# Mutating a minibinder against the Slackia nitrous oxide-stimulated promoter

The target is the nitrous oxide-stimulated promoter protein from Slackia.

Target sequence: MVDHEKRSENSVDKTVERTYERLGKRIRDRFSDKAVARDIVTLGGMTEIYCADHHDPSERVPFESEATKAGVYPTRKIPSLCPSCAAHLRYGETRRALCRREPRPSCKTCANHCYEPEEAAWQRMAMAYAGPRALFRGHAIEAVRHLIQTRLR

Starting binder sequence: QEFEEFLRLLRRALESPEGFIELIEFIQRAMERGDPELLRRMEQRIVRSREFRDFWANLWDNL

Predicted starting complex, target first:
Amino acid sequence: MVDHEKRSENSVDKTVERTYERLGKRIRDRFSDKAVARDIVTLGGMTEIYCADHHDPSERVPFESEATKAGVYPTRKIPSLCPSCAAHLRYGETRRALCRREPRPSCKTCANHCYEPEEAAWQRMAMAYAGPRALFRGHAIEAVRHLIQTRLR
Amino acid sequence: QEFEEFLRLLRRALESPEGFIELIEFIQRAMERGDPELLRRMEQRIVRSREFRDFWANLWDNL
Repeated sequence: MVDHEKRSENSVDKTVERTYERLGKRIRDRFSDKAVARDIVTLGGMTEIYCADHHDPSERVPFESEATKAGVYPTRKIPSLCPSCAAHLRYGETRRALCRREPRPSCKTCANHCYEPEEAAWQRMAMAYAGPRALFRGHAIEAVRHLIQTRLR
Repeated sequence: QEFEEFLRLLRRALESPEGFIELIEFIQRAMERGDPELLRRMEQRIVRSREFRDFWANLWDNL
């Protein structure tokens, strides 16, 4: 487990770069989809909760990605992240943008846009940490409320 | 008093999505009142709950 986040950082960002080289137009076109944008912002908020509690404040900087450049995040919701968490978020942004499933209970049957196993494991871990804490951290509670109302009804 | 109500709503949240929304609304009202000790106690209880751990881990599957 030691250095998993650092090792994944370098590999993850290279995977993201290759994904944009192949599919960038499709990804960027999806940034205007309201559901995609909302889910991306939610991923950012959850990632920030995890990062803030686990990583040195001196390493956390305002997040930058193709999505931030496209205006997907309201300015007040741009997370501050260390390089490792930023790489994970960039990866998650591409996967959410490429997913065209209209609402679904699971990504397991998605043929082309599922997370690689290590990234899925990271996301499960980060979400399990951030989810309960999001109930008590400002604007993140609204994201949880929305997920409950739309997924479990 | 209020913590006891929270515990009741927490159990309801495990039973249904509607119960979970009631819990969320209770927490939002506590945040609006600015009761940091109550909020801290509620957070510690939820974070330590094994019943919710799998729920949170699985939330990502639909994000």

All structures and outcomes here are computed predictions; none was measured in an experiment.

## Design 1: I24D and F55M

What happens when the binder takes I24D in helix 2 together with F55M in helix 4?

Prediction: Predicted affinity falls, and the starting binder remains the parent sequence. I24 rests against target L135, I141 and R145, whereas the charged aspartate finds no lasting partner. M55 trades the phenylalanine's contacts with target I148 and L152 for L147, T150 and R151, and the binder shifts position. Aspartate probably suits this largely nonpolar patch poorly, but either mutation could be responsible.

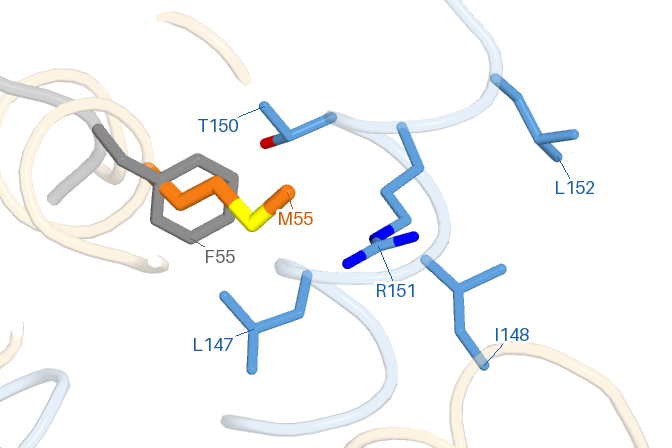
Binder F55M, with the old side chain gray, the new one orange, and target L147, I148, T150, R151 and L152 blue. Only one of the repeated predictions is pictured each time, with dashes for its possible hydrogen bonds; the discussion ignores those that don't recur across predictions.

## Design 2: W56M

How does the binder respond to W56M, which puts a flexible chain in place of a large ring system in helix 4?

Prediction: Predicted binding is essentially unchanged, so W56 stays. Methionine keeps the contacts with target G131, P132 and V144 but lets go of L135. Binder F20 and F52 now reach that leucine, which may make up the difference.

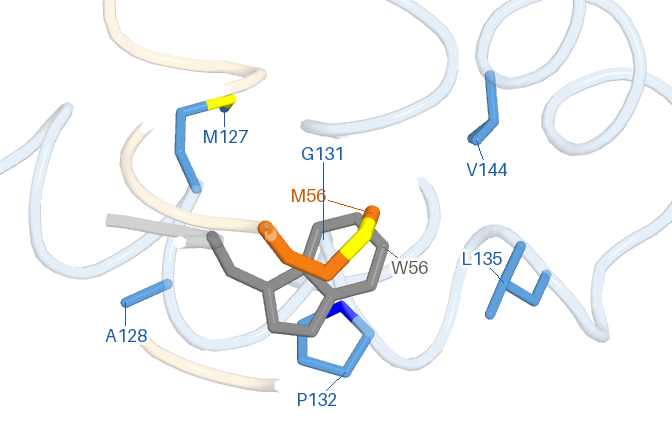
Binder W56M beside target G131, P132, L135 and V144.

## Design 3: L59F

What does L59F, a leucine turned aromatic in binder helix 4, do?

Prediction: This design is predicted to bind far worse and is set aside. L59 lies against target L147, while F59 instead meets target T42, M46 and H146, with a backbone hydrogen bond to H146. New contacts need not mean a better fit: the rigid ring may be unable to settle where leucine does.

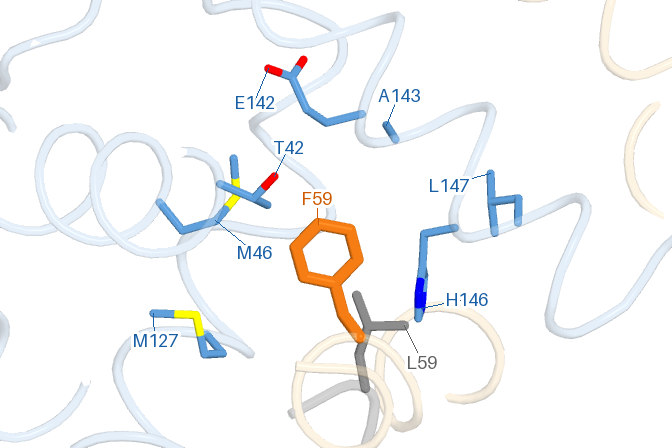
Binder L59F among target T42, M46, H146 and L147.

## Design 4: L59W

What about L59W, a larger aromatic at the same binder position?

Prediction: Predicted affinity decreases, and the parent sequence keeps L59. Tryptophan gives up target L147 and only grazes T150. Both aromatics lose the leucine's partner, suggesting a preference for its compact, branched shape. Size alone is no explanation, since the larger ring does less harm.

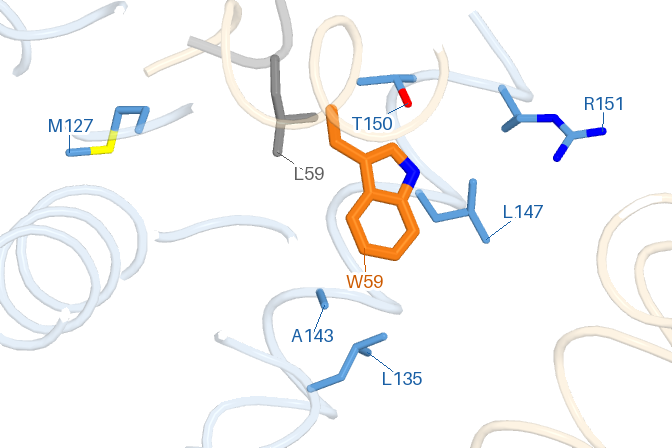
Binder L59W with target A143, L147, T150 and R151.

## Design 5: E43L

E43L removes a negative charge from binder helix 3. What follows?

Prediction: The modelled interface deteriorates severely, and the mutation is dropped. E43 leans on target F136 in the parent sequence, but the mutant cannot be placed reliably on the target. Leucine would seem a natural neighbor for an aromatic ring, and there are no dependable new contacts to explain the result.

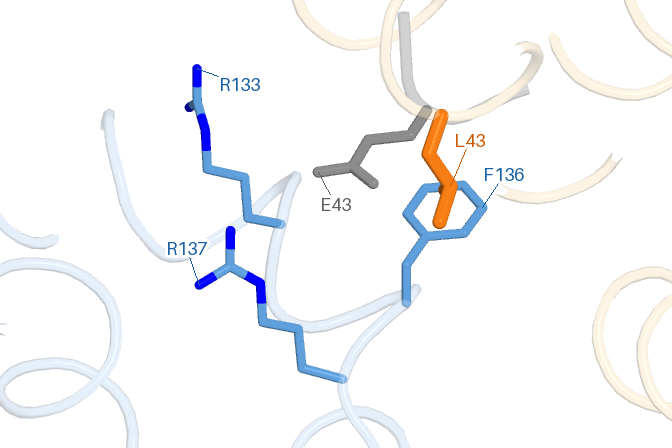
Binder E43L, overlaid on the pose of the parent sequence, with target R133, F136 and R137.

## Design 6: W60F

What is the effect of W60F, a smaller aromatic near the end of binder helix 4?

Prediction: Predicted affinity rises, and W60F joins the parent sequence. Tryptophan lies along target Y115, A120, Q123, R124 and M127. Phenylalanine keeps M127 and turns to target M46, G131 and L147, a more uniformly nonpolar setting that plausibly suits a hydrocarbon ring. Its neighbors may contribute too: binder L59 reaches target I148, while binder N62 touches target C107 and hydrogen bonds to R151.

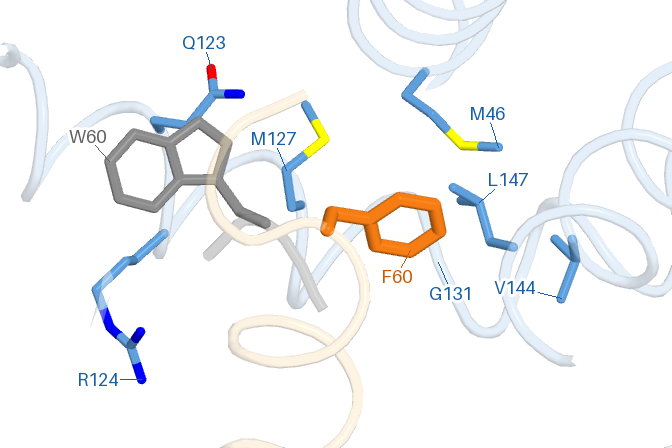
Binder W60F surrounded by target M46, Q123, R124, M127, G131 and L147.

## Design 7: W56F

With F60 in place, what does W56F do one turn earlier in the binder helix?

Prediction: The modelled interface improves, so W56F is carried forward. Both rings cover target G131, P132 and L135, but phenylalanine touches V144 in place of A128. Binder A57 takes over target A128, and binder I46 gains target L135. A compact ring may lie well over the glycine and proline while letting its neighbors approach.

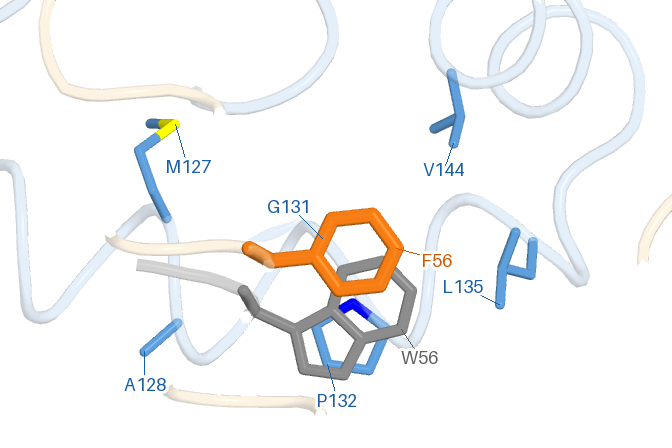
Binder W56F next to target A128, G131, P132, L135 and V144.

## Design 8: F60W

Now that the binder carries F56, what happens if F60W restores the original tryptophan?

Prediction: Predicted affinity holds about level, and F60 is retained. Tryptophan returns to target Y115, A120 and R124, leaving M46 and L147. Binder F20, M31 and F56 gain contacts, while binder L63 loses target D39 and L43. These changes may offset one another, and the earlier advantage of F60 seems to depend on the residue at position 56.

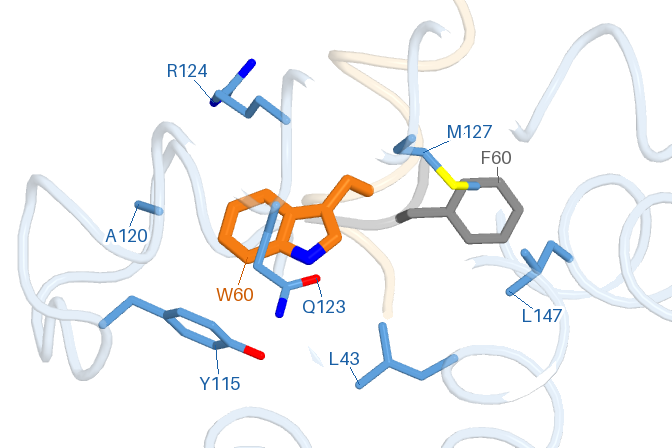
Binder F60W with target Y115, A120, Q123, R124, M127 and L147.

## Design 9: F20Y

F20Y adds a hydroxyl to a ring in binder helix 2. How does the design fare?

Prediction: Predicted binding is greatly reduced, so F20 stays. Either ring touches target I148. Farther away, binder D61 loses its salt bridge to target R124, and binder L59 moves from target L152 to R151. Burying an unpaired hydroxyl could be costly, although the local contacts do not account for so large an effect.

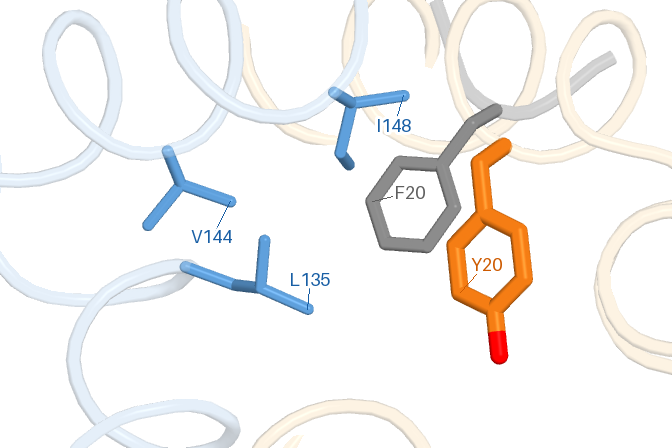
Binder F20Y near target L135, V144 and I148.

## Design 10: F55V

What results from F55V, which puts a short, branched side chain into binder helix 4?

Prediction: The mutant is predicted to bind worse and is not kept. F55 spans target I148 and L152, whereas valine makes no consistent contact. It is nonpolar but apparently too short to reach them, and its branching near the backbone is generally less comfortable in a helix.

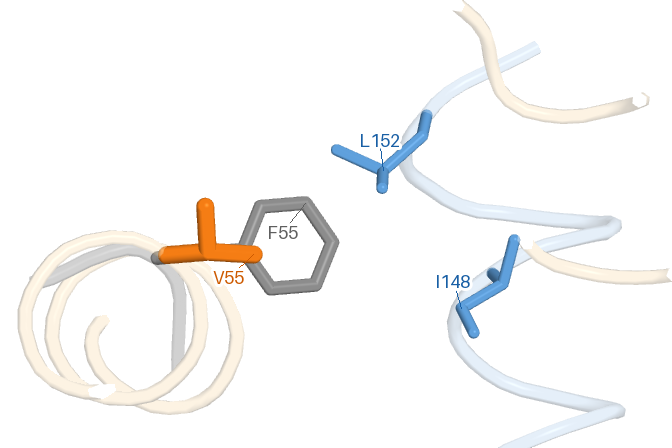
Binder F55V alongside target I148 and L152.

## Design 11: E43M

What does methionine do in binder helix 3, through E43M?

Prediction: Predicted binding is about the same, and the parent sequence keeps E43. Methionine rests on target F136 just as glutamate does, so the charge appears dispensable. Both are more slender near the backbone than leucine, which might explain the contrast with E43L, though that mutation has a different parent sequence.

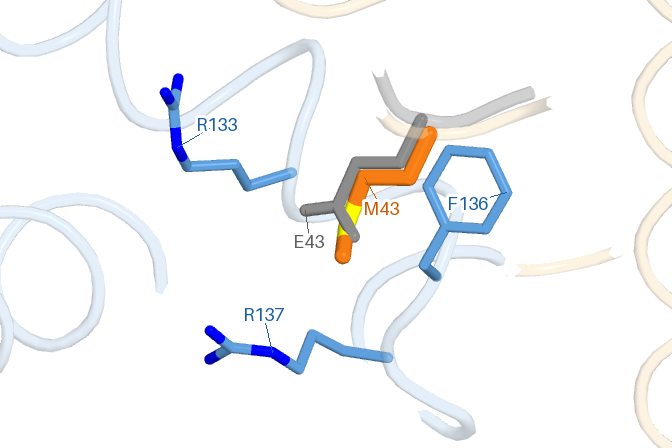
Binder E43M beside target R133, F136 and R137.

## Design 12: Q28L

How does Q28L, which exchanges an amide for a hydrocarbon in binder helix 2, affect the complex?

Prediction: There is little change in predicted affinity, and Q28 remains. Leucine preserves the contact with target I141 but cannot hydrogen bond to E142. Either that bond is worth little, or a new contact between binder F20 and target L135 compensates.

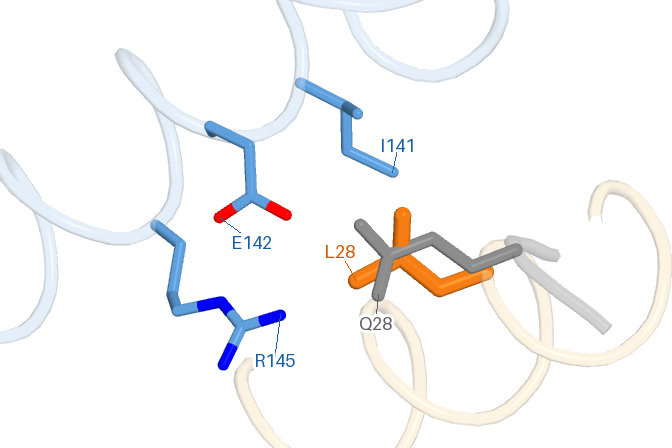
Binder Q28L with target I141, E142 and R145.

## Design 13: N62A

What happens when N62A trims a side chain in the binder's terminal loop?

Prediction: The modelled interface is about as good as before, and N62 stays. Alanine touches target S106 instead of C107, and the hydrogen bond to target R104 survives. That bond comes from the binder backbone, which may be why the side chain matters little.

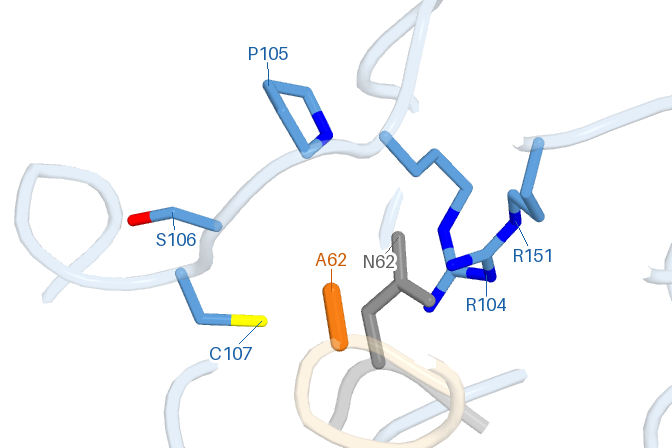
Binder N62A near target R104, S106, C107 and R151.

## Design 14: E25K

E25K reverses a charge in binder helix 2. What is the consequence?

Prediction: Predicted binding is practically unchanged, and E25 is retained. Its salt bridge with target R145 disappears, and lysine finds no stable partner. An exposed ion pair often contributes little because water competes for both charges, and a flexible lysine can probably turn away from the arginine.

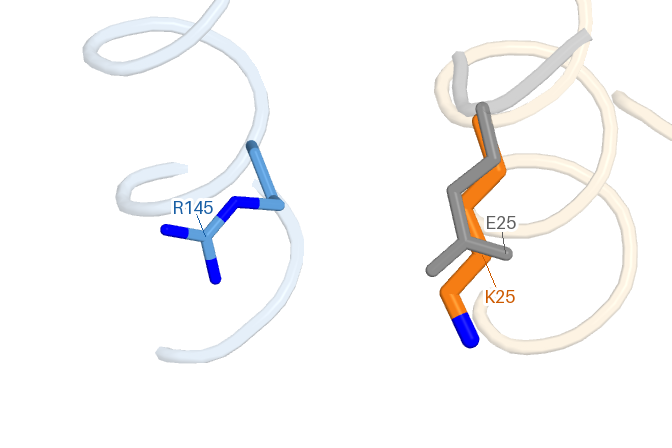
Binder E25K and target R145.

## Design 15: F52I and L63M

What comes of pairing F52I in binder helix 4 with L63M at the end of the chain?

Prediction: Predicted affinity increases, and both mutations enter the parent sequence. F52 only brushes target P132, whereas isoleucine sits against it. M63 keeps target D39 and L147 but releases T42 and L43, and binder F60 picks up that threonine. Closer nonpolar packing on the proline or a rearranged tail could help; neither mutation is tested alone.

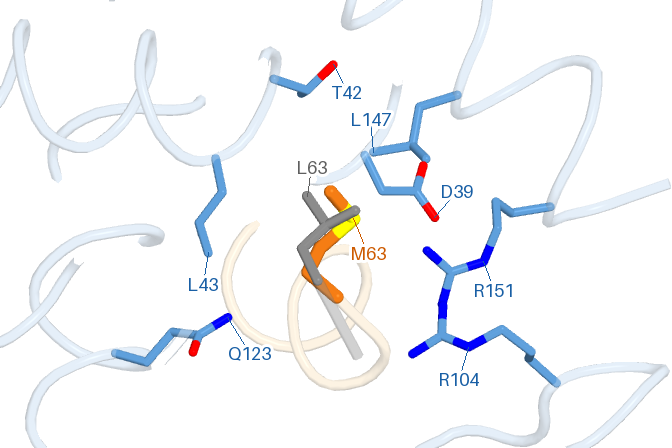
Binder L63M among target D39, T42, L43 and L147.

## Design 16: I27Q

What does I27Q, a polar substitution in binder helix 2, bring?

Prediction: Predicted affinity falls, so I27 is kept. Isoleucine nestles among target L135, F136 and I141. Glutamine still touches F136 and I141 and forms a hydrogen bond to the L135 backbone. That bond probably fails to repay the cost of moving an amide from water into a hydrophobic patch.

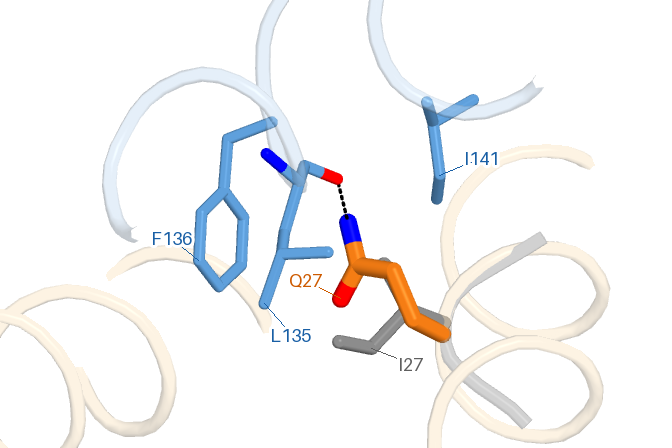
Binder I27Q with target L135, F136 and I141.

## Design 17: F56Y and F60E

How does the design fare when F56Y adds a hydroxyl and F60E a charge to binder helix 4?

Prediction: Predicted affinity decreases sharply, and both mutations are discarded. Y56 holds on to target G131, P132 and V144 but loses L135. E60 retains only target M127, giving up T42, M46, L147 and a backbone hydrogen bond to Q123. Binder F55 and L59 also part from target L152. Polar groups likely suit this greasy surface poorly, but the blame cannot be divided between the mutations.

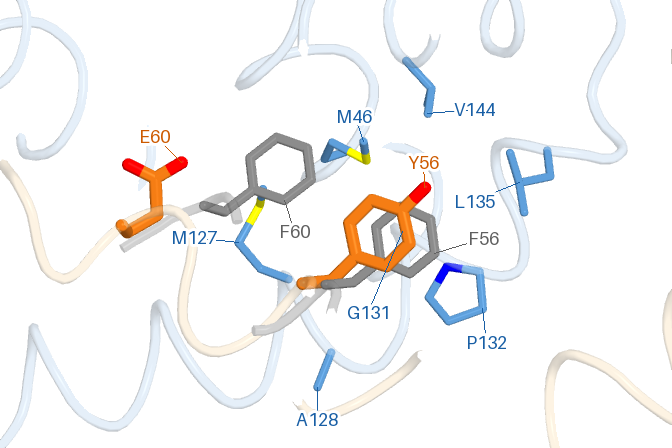
Binder F56Y and F60E with target M46, M127, G131, P132, L135 and V144.

## Design 18: D61Q

What changes when D61Q replaces an acid with a neutral amide in binder helix 4?

Prediction: The design is predicted to bind about equally well, and D61 stays. The salt bridge to target R124 gives way to glancing contacts with K108, R124 and R151. Binder N62 meets target C107, and the binder M63 backbone hydrogen bonds to target Y115, perhaps balancing the loss.

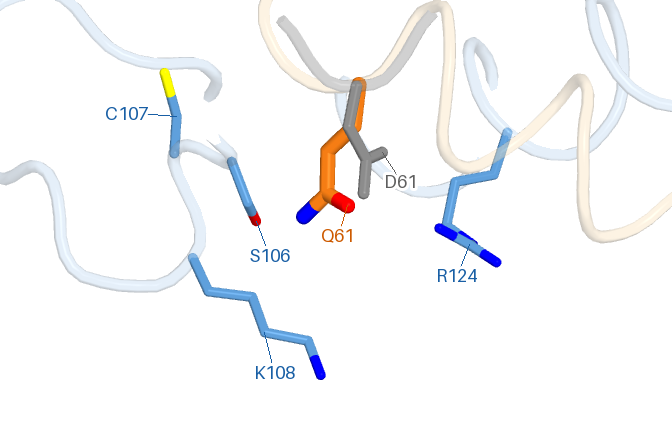
Binder D61Q near target S106, C107, K108 and R124.

## What this target wants from a binder

The best overall is design 15, which carries F52I, W56F, W60F and L63M and is predicted to bind far better than the starting binder.

Final binder sequence: QEFEEFLRLLRRALESPEGFIELIEFIQRAMERGDPELLRRMEQRIVRSREIRDFFANLFDNM

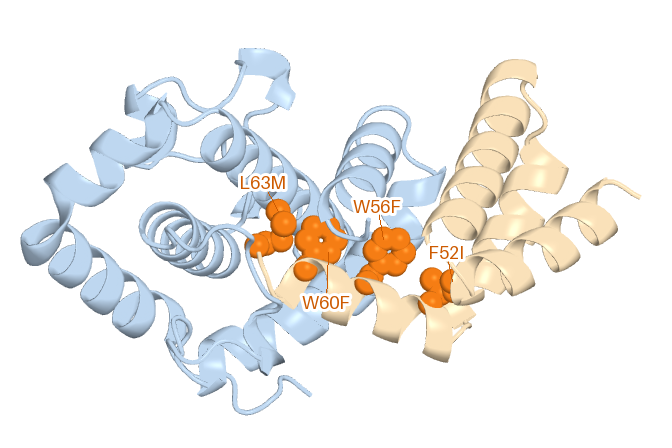
The whole final complex, with the target pale blue, the binder pale orange, and side chains that differ from the start as orange spheres.

The predictions favor a well-fitted hydrophobic face on binder helices 2 and 4. In helix 2, that means F20, I24 and I27 against the patch formed by target L135, F136, I141 and I148. In helix 4, it means a side chain long enough at 55 to reach target I148 and L152, phenylalanine at 56 over target G131 and P132, and leucine at 59 beside target L147. Position 60 suits an aromatic, with phenylalanine and tryptophan comparable once F56 is present. Binder I52 and M63 are favored as a pair.

The polar side chains at binder positions 25, 28, 61 and 62 each tolerate the replacement tried, and position 43 accepts glutamate or methionine against target F136. The predictions argue against tyrosine at 20, glutamine at 27, leucine at 43, valine at 55 and either phenylalanine or tryptophan at 59, as well as I24D with F55M and F56Y with F60E. Overall, predicted binding depends more on the shape of the nonpolar face than on any one salt bridge or hydrogen bond tested.